The target is a carbon monoxide dehydrogenase from Chloroflexota, possibly a single domain of it: MKLNGAVNVSAPREEVWQLFMDPTQLCRVVPGCEQAQRVDDTHYEALLAVKIQFMTIRARAHGTLLEAREPDHLVAEMVGEPLAMAGAFRAHLVVDLIPISMTGGTEVRYTIELSMLGRLASLGEAIIRATANRLASQFAANVAQLFSAQAQEPGQR

The starting binder is a 120-residue nanobody: DVQLVESGGGLVQAGGSLRLSCAASGFTLSSYSVYWGRQAPGKGREWVSDISRGGDYTYYASSVKGRFTISRDNAKNTLYLQMNNLKPEDTALYYCVKLEFTRTGMSEVWGQGTQVTVSS

Folding the sequences together gives this model.
């Protein structure tokens, strides 16, 4: 299953890049992220709590940074499992940071390719797609809000 | 050598019961996500039931809830599925399935399966 999206933020690419490279900061904007930490230069771990229909599914996830071309392109992969049920998920993430001409802002474009096994796969594509779209919308809103608060400072001239 | 060996299938009349076993070798059953799945003739694979690694939570597909009971015996390294009030639509090849996780991937390891046939 593939998802695409974009969000404009009021920060230069270099600041946005630092968000994606810092798992603690990224966790603040990823919906359902409860904890995130660096394991090493390219590996991260996270605890997620994601609402799907009438249940909250808590999962442990491990992320790998596959490619990083600072400040404008990254590829990452995340694999995770629910804590209380059999299941697994894999997400392949591509992010491009594109400068917005003359404003000093950044367009964050992303593509997510998502696959599931076990009980998560049995939920069905319609439910998973609806959930993923909701989470992507919330992510975009969180990122815009984070940089909007920072942009209130007189840092751009 | 990682192996999953299912047993306990057979022919049974509608309304009957069977208990399936899945003997695991080469790994500790309680350390991994392991579940029951099935495949009916001409259909795709279907998740049926799982049990949490700690054993505290059980889950069932809506089609079997109230009729099937999953359990695990850690001392015997064996997963069970008690199937009651069997229906013809339960006819399938039943597998236990081990989920494997790596940093960059995930996969399923299936046993050979045990056939359950429910006659009207």
């Amino acid at each position: 299953m593939k998802l695409n999206g974009a969000v404009n933020v009021s920060a230069p690419r270099e600041e946005v890049w630092q968000l994606f490279m810092d798992p603690t900061q990224l966790c603040r904007v990823v919906p359902g992220c409860e904890q995130a930490q660096r394991v090493d230069d390219t590996h991260y771990e996270a605890l997620l709590a994601v609402k799907i229909q009438f249940m909250t599914i808590r999962a442990r996830a491990h992320g790998t940074l596959l490619e990083a071309r600072e400040p404008d392109h990254l590829v990452a992969e995340m694999v995770g499992e629910p804590l209380a049920m059999a299941g697994a998920f894999r997400a392949h993430l591509v992010v491009d940071l594109i400068p917005i001409s003359m404003t000093g802002g950044t367009e964050v474009r992303y593509t997510i390719e998502l696959s599931m096994l076990g009980r998560l796969a049995s939920l069905g594509e319609a439910i998973i797609r609806a959930t993923a779209n909701r989470l992507a919308s919330q992510f975009a809103a969180n990122v815009a809000q984070l940089f909007s608060a920072q942009a209130q400072e007189p840092g751009q001239r | 050598d990682v192996q999953l060996v299912e047993s306990g299938g057979g022919l049974v009349q509608a309304g009957g019961s069977l208990r399936l076993s899945c003997a695991a070798s080469g790994f500790t059953l309680s350390s991994y996500s392991v579940y029951w799945g099935r495949q009916a003739p001409g259909k795709g694979r279907e998740w049926v039931s799982d049990i949490s690694r700690g054993g505290d939570y059980t889950y069932y597909a809506s089609s079997v809830k109230g009729r099937f009971t999953i359990s695990r015996d850690n001392a015997k390294n064996t997963l069970y599925l008690q199937m009651n009030n069997l229906k013809p639509e339960d006819t399938a090849l039943y597998y236990c399935v081990k989920l494997e996780f790596t940093r960059t991937g995930m996969s399923e390891v299936w046993g050979q399966g045990t056939q359950v046939t429910v006659s009207s």

The site lies across several target strands, a loop from Leu83 to Ala86, and helical residues Arg119 and Ser122. Numbering runs sequentially along each chain and follows no antibody scheme. All structures and outcomes here are computed rather than measured, with each mutation judged by its predicted interface. Every round mutates the parent sequence, meaning the best nanobody so far.

Problem: The starting nanobody has no reliable modelled placement on the target. What happens on changing serine 33 to glycine in CDR1, the first binding loop, and arginine 103 to tryptophan in CDR3?

Solution: Predicted binding is greatly improved, and both mutations are kept. Trp103 lies against target Val39, His43 and His62 and makes a backbone hydrogen bond to Thr64, while Gly33 grazes target Glu81 and Ala86. The broad ring plausibly supplies packing and glycine may make room, but their effects cannot be separated.

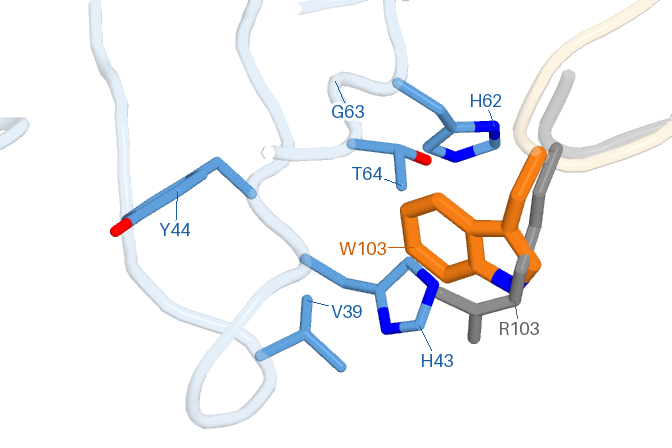
Arginine 103 (gray) to tryptophan (orange), with target residues including Val39, His43, His62 and Thr64 in blue. Dashes in these pictures mark polar contacts in a single prediction; the text counts only contacts that most of the models share.

Problem: Binder Gly105 only brushes target Val79 and Arg90. What does glycine 105 to serine do?

Solution: It comes out ahead in the prediction and joins the parent sequence. Ser105 itself just skims target Val79, but binder Arg53 gains a hydrogen bond to the backbone of target Pro82. Serine, less flexible than glycine, may steady the loop.

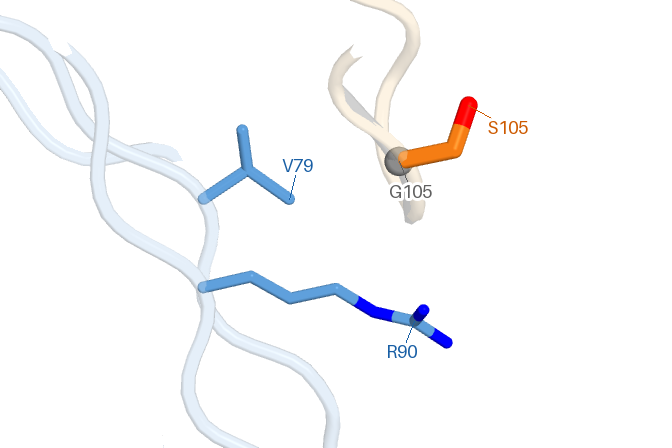
Glycine 105 to serine, near target Val79 and Arg90.

Problem: Binder Met106 nestles among target Ala88, Phe89, Arg90, Ser115, Met116 and Leu117. How does methionine 106 to leucine fare?

Solution: Predicted binding is sharply reduced, and the nanobody no longer has a dependable placement. Leucine is also hydrophobic, so shape is the likely issue: its branched end may not fit where slender, flexible methionine does.

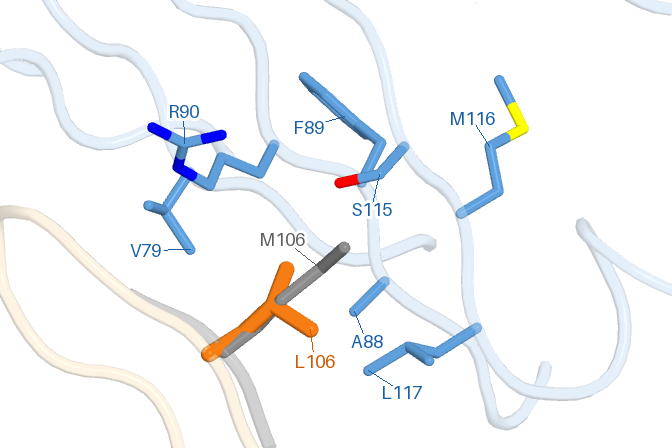
Methionine 106 to leucine, among target Ala88, Phe89, Arg90 and Leu117.

Problem: Binder Thr104 rests on target Thr64 and Glu77, with a backbone hydrogen bond to Arg90, which binder Met106 also touches. What about threonine 104 to glutamate with methionine 106 to phenylalanine?

Solution: The pair falls far behind in the prediction, with no trustworthy arrangement to inspect. The new acid could repel target Glu77, or the rigid ring could crowd the methionine site.

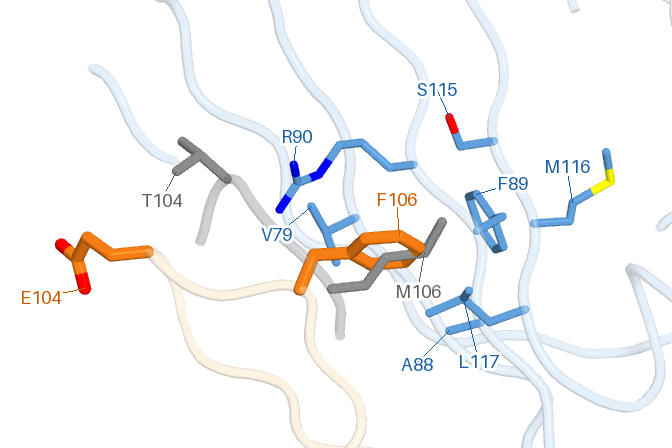
Methionine 106 to phenylalanine and threonine 104 to glutamate, with target Phe89, Arg90 and Leu117.

Problem: Binder Trp103 covers target Val39, His43, His62 and Gly63, while Ser105 grazes target Val79. What follows from tryptophan 103 to leucine and serine 105 to tyrosine?

Solution: They are expected to hurt badly. Leu103 packs only against target His62, and Tyr105 still hardly reaches target Val79. In CDR2, Ser52 leaves target Ala84, and Arg53 loses its hydrogen bonds to target Pro82 and Leu83, suggesting that CDR3 changes can unsettle the neighbouring loop.

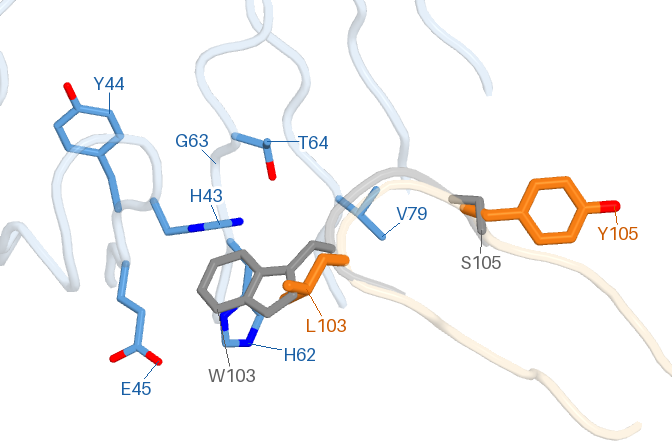
Tryptophan 103 to leucine and serine 105 to tyrosine, near target His43, His62 and Val79.

Problem: Binder Tyr59 leans on target Met85, and Trp103 on the target patch around His62. How do tyrosine 59 to phenylalanine and tryptophan 103 to valine compare with the parent sequence?

Solution: Predicted binding is reduced. Phe59 packs against target Ala84 and Met85, but Val103 only skims target His43, His62, Thr64 and Val79, and binder Thr104 loses target Glu77. Removing the large ring seems the likelier cause, though neither mutation is tested alone.

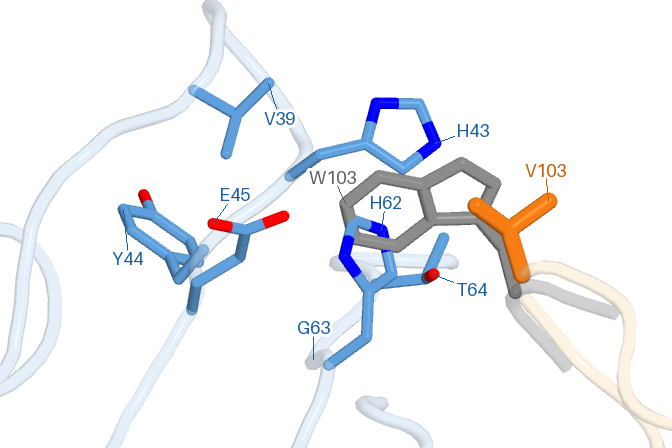
Tryptophan 103 to valine, beside target Val39, His43, His62 and Thr64.

Problem: Binder Thr102 makes only glancing contact with target Val79. What is the effect of threonine 102 to tryptophan?

Solution: This variant comes out far behind in the prediction. The ring adds no real packing, and binder Thr104 loses its contact with target Glu77. Extra bulk here may distort the loop.

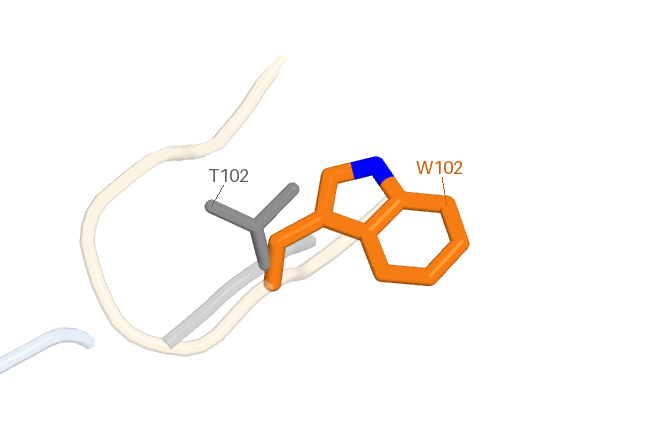
Threonine 102 to tryptophan, with no target residue near enough to draw.

Problem: Binder Thr104 sits against target Thr64 and Glu77. Where does threonine 104 to serine land?

Solution: It lands behind in the prediction. Ser104 keeps target Glu77 and the backbone hydrogen bond to Arg90 but loses Thr64, and binder Arg53 loses its bonds to target Pro82 and Leu83. Threonine's methyl group probably provides useful packing.

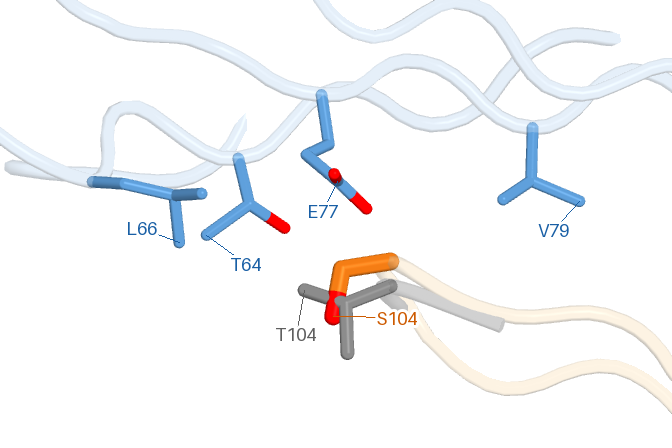
Threonine 104 to serine, near target Thr64, Leu66 and Glu77.

Problem: Binder Ser52 touches target Ala84, and Phe101 lies on target Val79, Glu81 and Ala88. What comes of serine 52 to threonine with phenylalanine 101 to asparagine?

Solution: Predicted binding drops steeply, and the nanobody's position becomes uncertain. Small, polar asparagine may cover target Val79 poorly, although the added methyl at binder position 52 could also interfere.

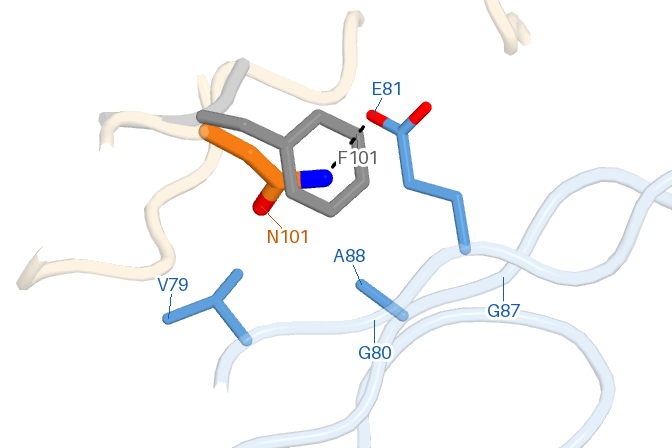
Phenylalanine 101 to asparagine, beside target Val79, Glu81 and Ala88.

Problem: Binder Tyr57 has no consistent target contact, while Phe101 occupies that same patch around target Val79. What about tyrosine 57 to glutamate with phenylalanine 101 to isoleucine?

Solution: The pair is expected to help, and both enter the parent sequence. Ile101 packs against target Val79, Gly80 and Glu81, and Glu57 brushes target Ala84. A nonaromatic hydrophobic side chain appears sufficient at 101, but either mutation could account for the gain.

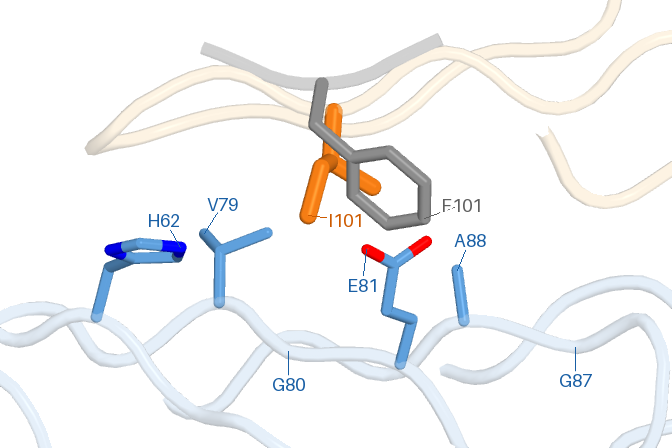
Phenylalanine 101 to isoleucine, beside target Val79, Gly80 and Glu81.

Problem: Binder Arg53 forms a salt bridge with target Glu81 and hydrogen bonds to the backbone of Pro82 and Leu83. What does arginine 53 to lysine do?

Solution: Predicted binding is essentially unchanged, so arginine stays. Lys53 keeps the salt bridge without the backbone bonds, suggesting that positive charge matters more here.

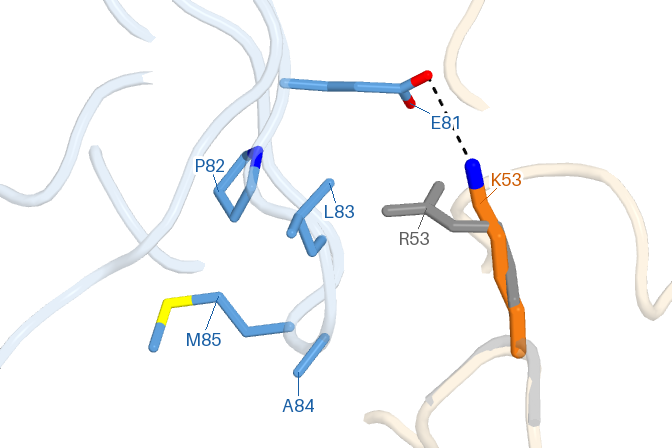
Arginine 53 to lysine, near target Glu81, Pro82 and Leu83.

Problem: In the current parent sequence, Thr104 still meets target Thr64 and Glu77. How does threonine 104 to arginine fare?

Solution: It comes out about level in the prediction and is not kept. Arg104 packs against target Thr64 and Leu66, forms a salt bridge with Glu77 and makes a backbone hydrogen bond to Arg90. Binder Ile101 and Trp103 also gain target Ala88 and Tyr44, respectively. The cost of immobilizing a long, charged side chain may offset these contacts.

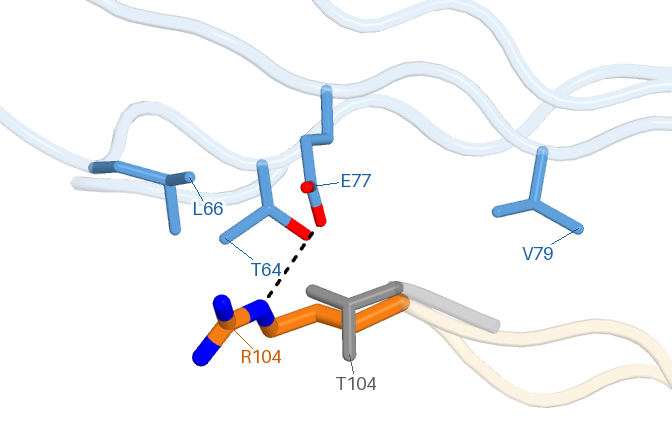
Threonine 104 to arginine, near target Thr64, Leu66 and Glu77.

Problem: Binder Arg53 pairs with target Glu81, and Met106 spans the target strands carrying Phe89 and Met116. What happens with arginine 53 to leucine and methionine 106 to valine?

Solution: Predicted binding is greatly reduced. Leu53 finds no lasting partner, and Val106 picks up target Val79 but no longer reaches Ser115 or Met116. Binder Asp50 loses its hydrogen bond to target Ala86, and binder Tyr59 trades target Met85 for Arg119. Lost charge and shorter reach may both contribute.

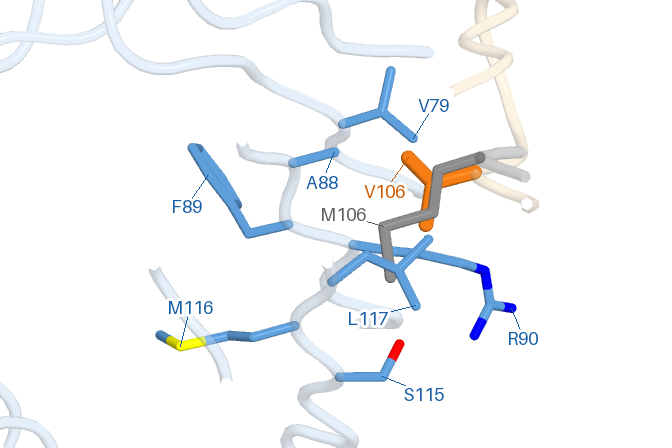
Methionine 106 to valine, among target Val79, Phe89, Ser115 and Met116.

Problem: With binder Thr104 lying on target Thr64 and Glu77, what does threonine 104 to isoleucine bring?

Solution: Predicted binding stays about the same, and threonine remains. Ile104 touches the same target residues, so the hydroxyl appears dispensable as long as the packing survives.

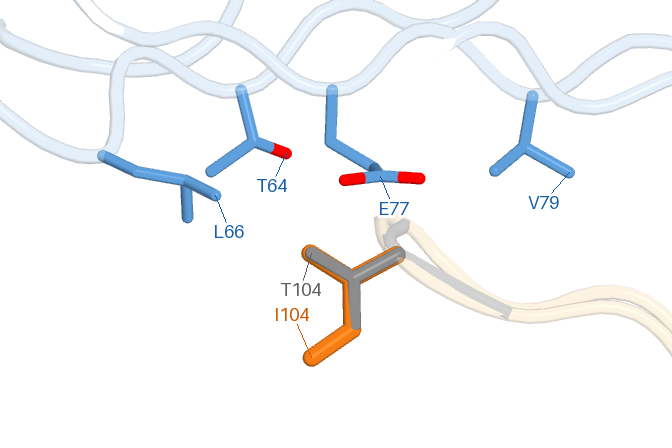
Threonine 104 to isoleucine, near target Thr64 and Glu77.

Problem: Binder Gly33 grazes target Ala86, and Met106 sits by target Phe89 and Arg90. What results from glycine 33 to serine with methionine 106 to lysine?

Solution: This round is expected to hurt severely, and it yields no reliable placement. Lysine resembles methionine in shape but would put a charge in a largely nonpolar site near target Arg90. Restoring serine at 33 may add to the loss.

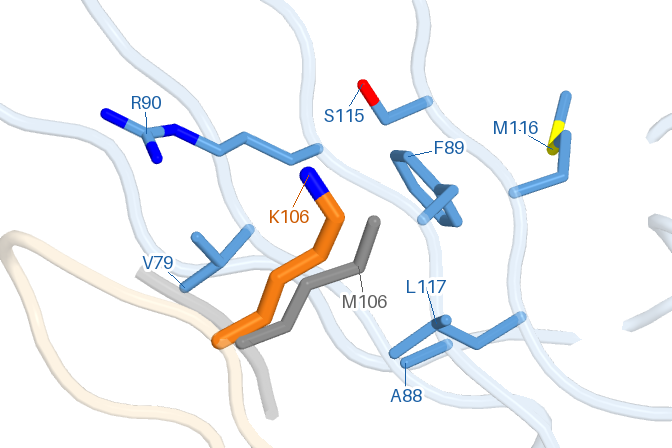
Methionine 106 to lysine, among target Phe89, Arg90 and Leu117.

Problem: Binder Tyr59 now rests on target Ala84 and Met85, and Leu99 on target Ala86, Gly87 and Leu117. How do tyrosine 59 to histidine and leucine 99 to tyrosine perform?

Solution: They trail far behind in the prediction. Tyr99 hydrogen bonds to the backbone of target Gly87 and swaps Leu117 for Ala88, while His59 makes only faint contacts. Binder Trp47 and Ser52 lose target Ser122 and Ala84, and binder Asp50 loses its hydrogen bond to target Ala86. The new bond probably cannot repay this wider loosening.

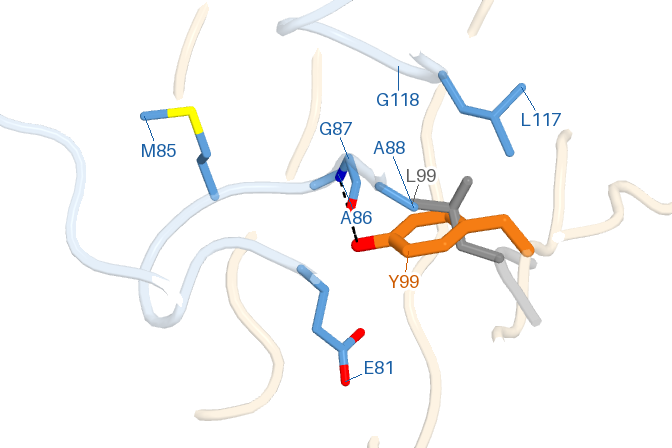
Leucine 99 to tyrosine, beside target Ala86, Gly87, Ala88 and Leu117.

Problem: Binder Ile101 contacts target Val79, Gly80 and Glu81, and Trp103 covers the target's His62 patch. What about isoleucine 101 to tyrosine with tryptophan 103 to valine?

Solution: Predicted binding is much reduced, leaving no convincing model of the complex. That fits the other rounds that remove tryptophan, though tyrosine may share the responsibility.

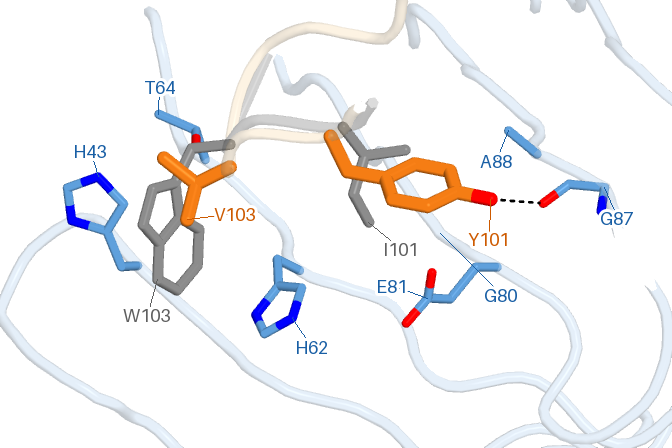
Tryptophan 103 to valine and isoleucine 101 to tyrosine, near target His43, His62 and Glu81.

Problem: Binder Ser105 lightly touches target Val79 and Arg90, and Met106 fills its site by target Phe89 and Leu117. What do serine 105 to valine and methionine 106 to glutamate do?

Solution: They come out far behind in the prediction, without a dependable placement. Burying glutamate's charge is probably costly even with target Arg90 nearby, and valine may also strain the loop.

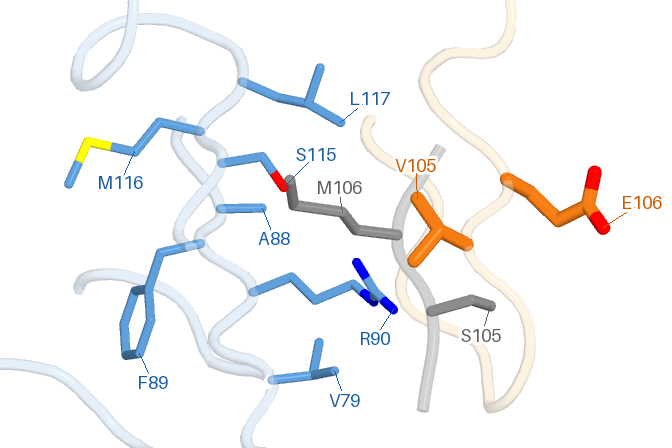
Methionine 106 to glutamate and serine 105 to valine, overlaid on the parent's pose, with target Val79, Phe89 and Arg90.

The best design overall carries Gly33, Glu57, Ile101, Trp103 and Ser105, and comes out far ahead of the start, with a confidently predicted interface: DVQLVESGGGLVQAGGSLRLSCAASGFTLSSYGVYWGRQAPGKGREWVSDISRGGDETYYASSVKGRFTISRDNAKNTLYLQMNNLKPEDTALYYCVKLEITWTSMSEVWGQGTQVTVSS

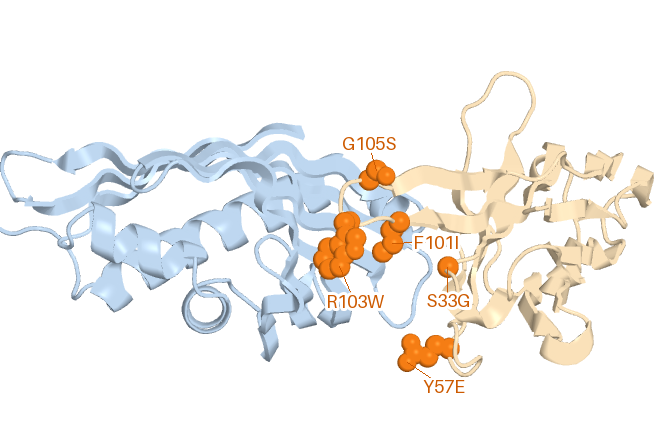
The final complex, with the target pale blue, the nanobody pale orange and side chains that differ from the start as orange spheres.

Against this target, the predictions favor a CDR3 with well-fitted hydrophobic side chains. Methionine is preferred at 106, reaching across target Ala88 to Arg90 and Ser115 to Leu117, where even leucine is a poor substitute. Tryptophan appears to suit 103, over target Val39, His43 and His62, although it is never varied alone. Leu99 and Ile101 extend the packing. Position 104 accepts threonine, isoleucine or arginine, all of which reach target Thr64, and 105 prefers serine to glycine.

Around the target's Leu83 to Ala86 loop, the predictions favor a positive side chain at binder position 53 facing target Glu81, supported by a hydrogen bond from binder Asp50 and packing from Ser52 and Tyr59. Binder Tyr35, Trp47 and Glu108 complete the modelled interface but are untested. The changes to avoid are tryptophan at 102, trimming 104 to serine and replacing Met106, along with, less certainly, smaller side chains at 103 or polar ones at 101.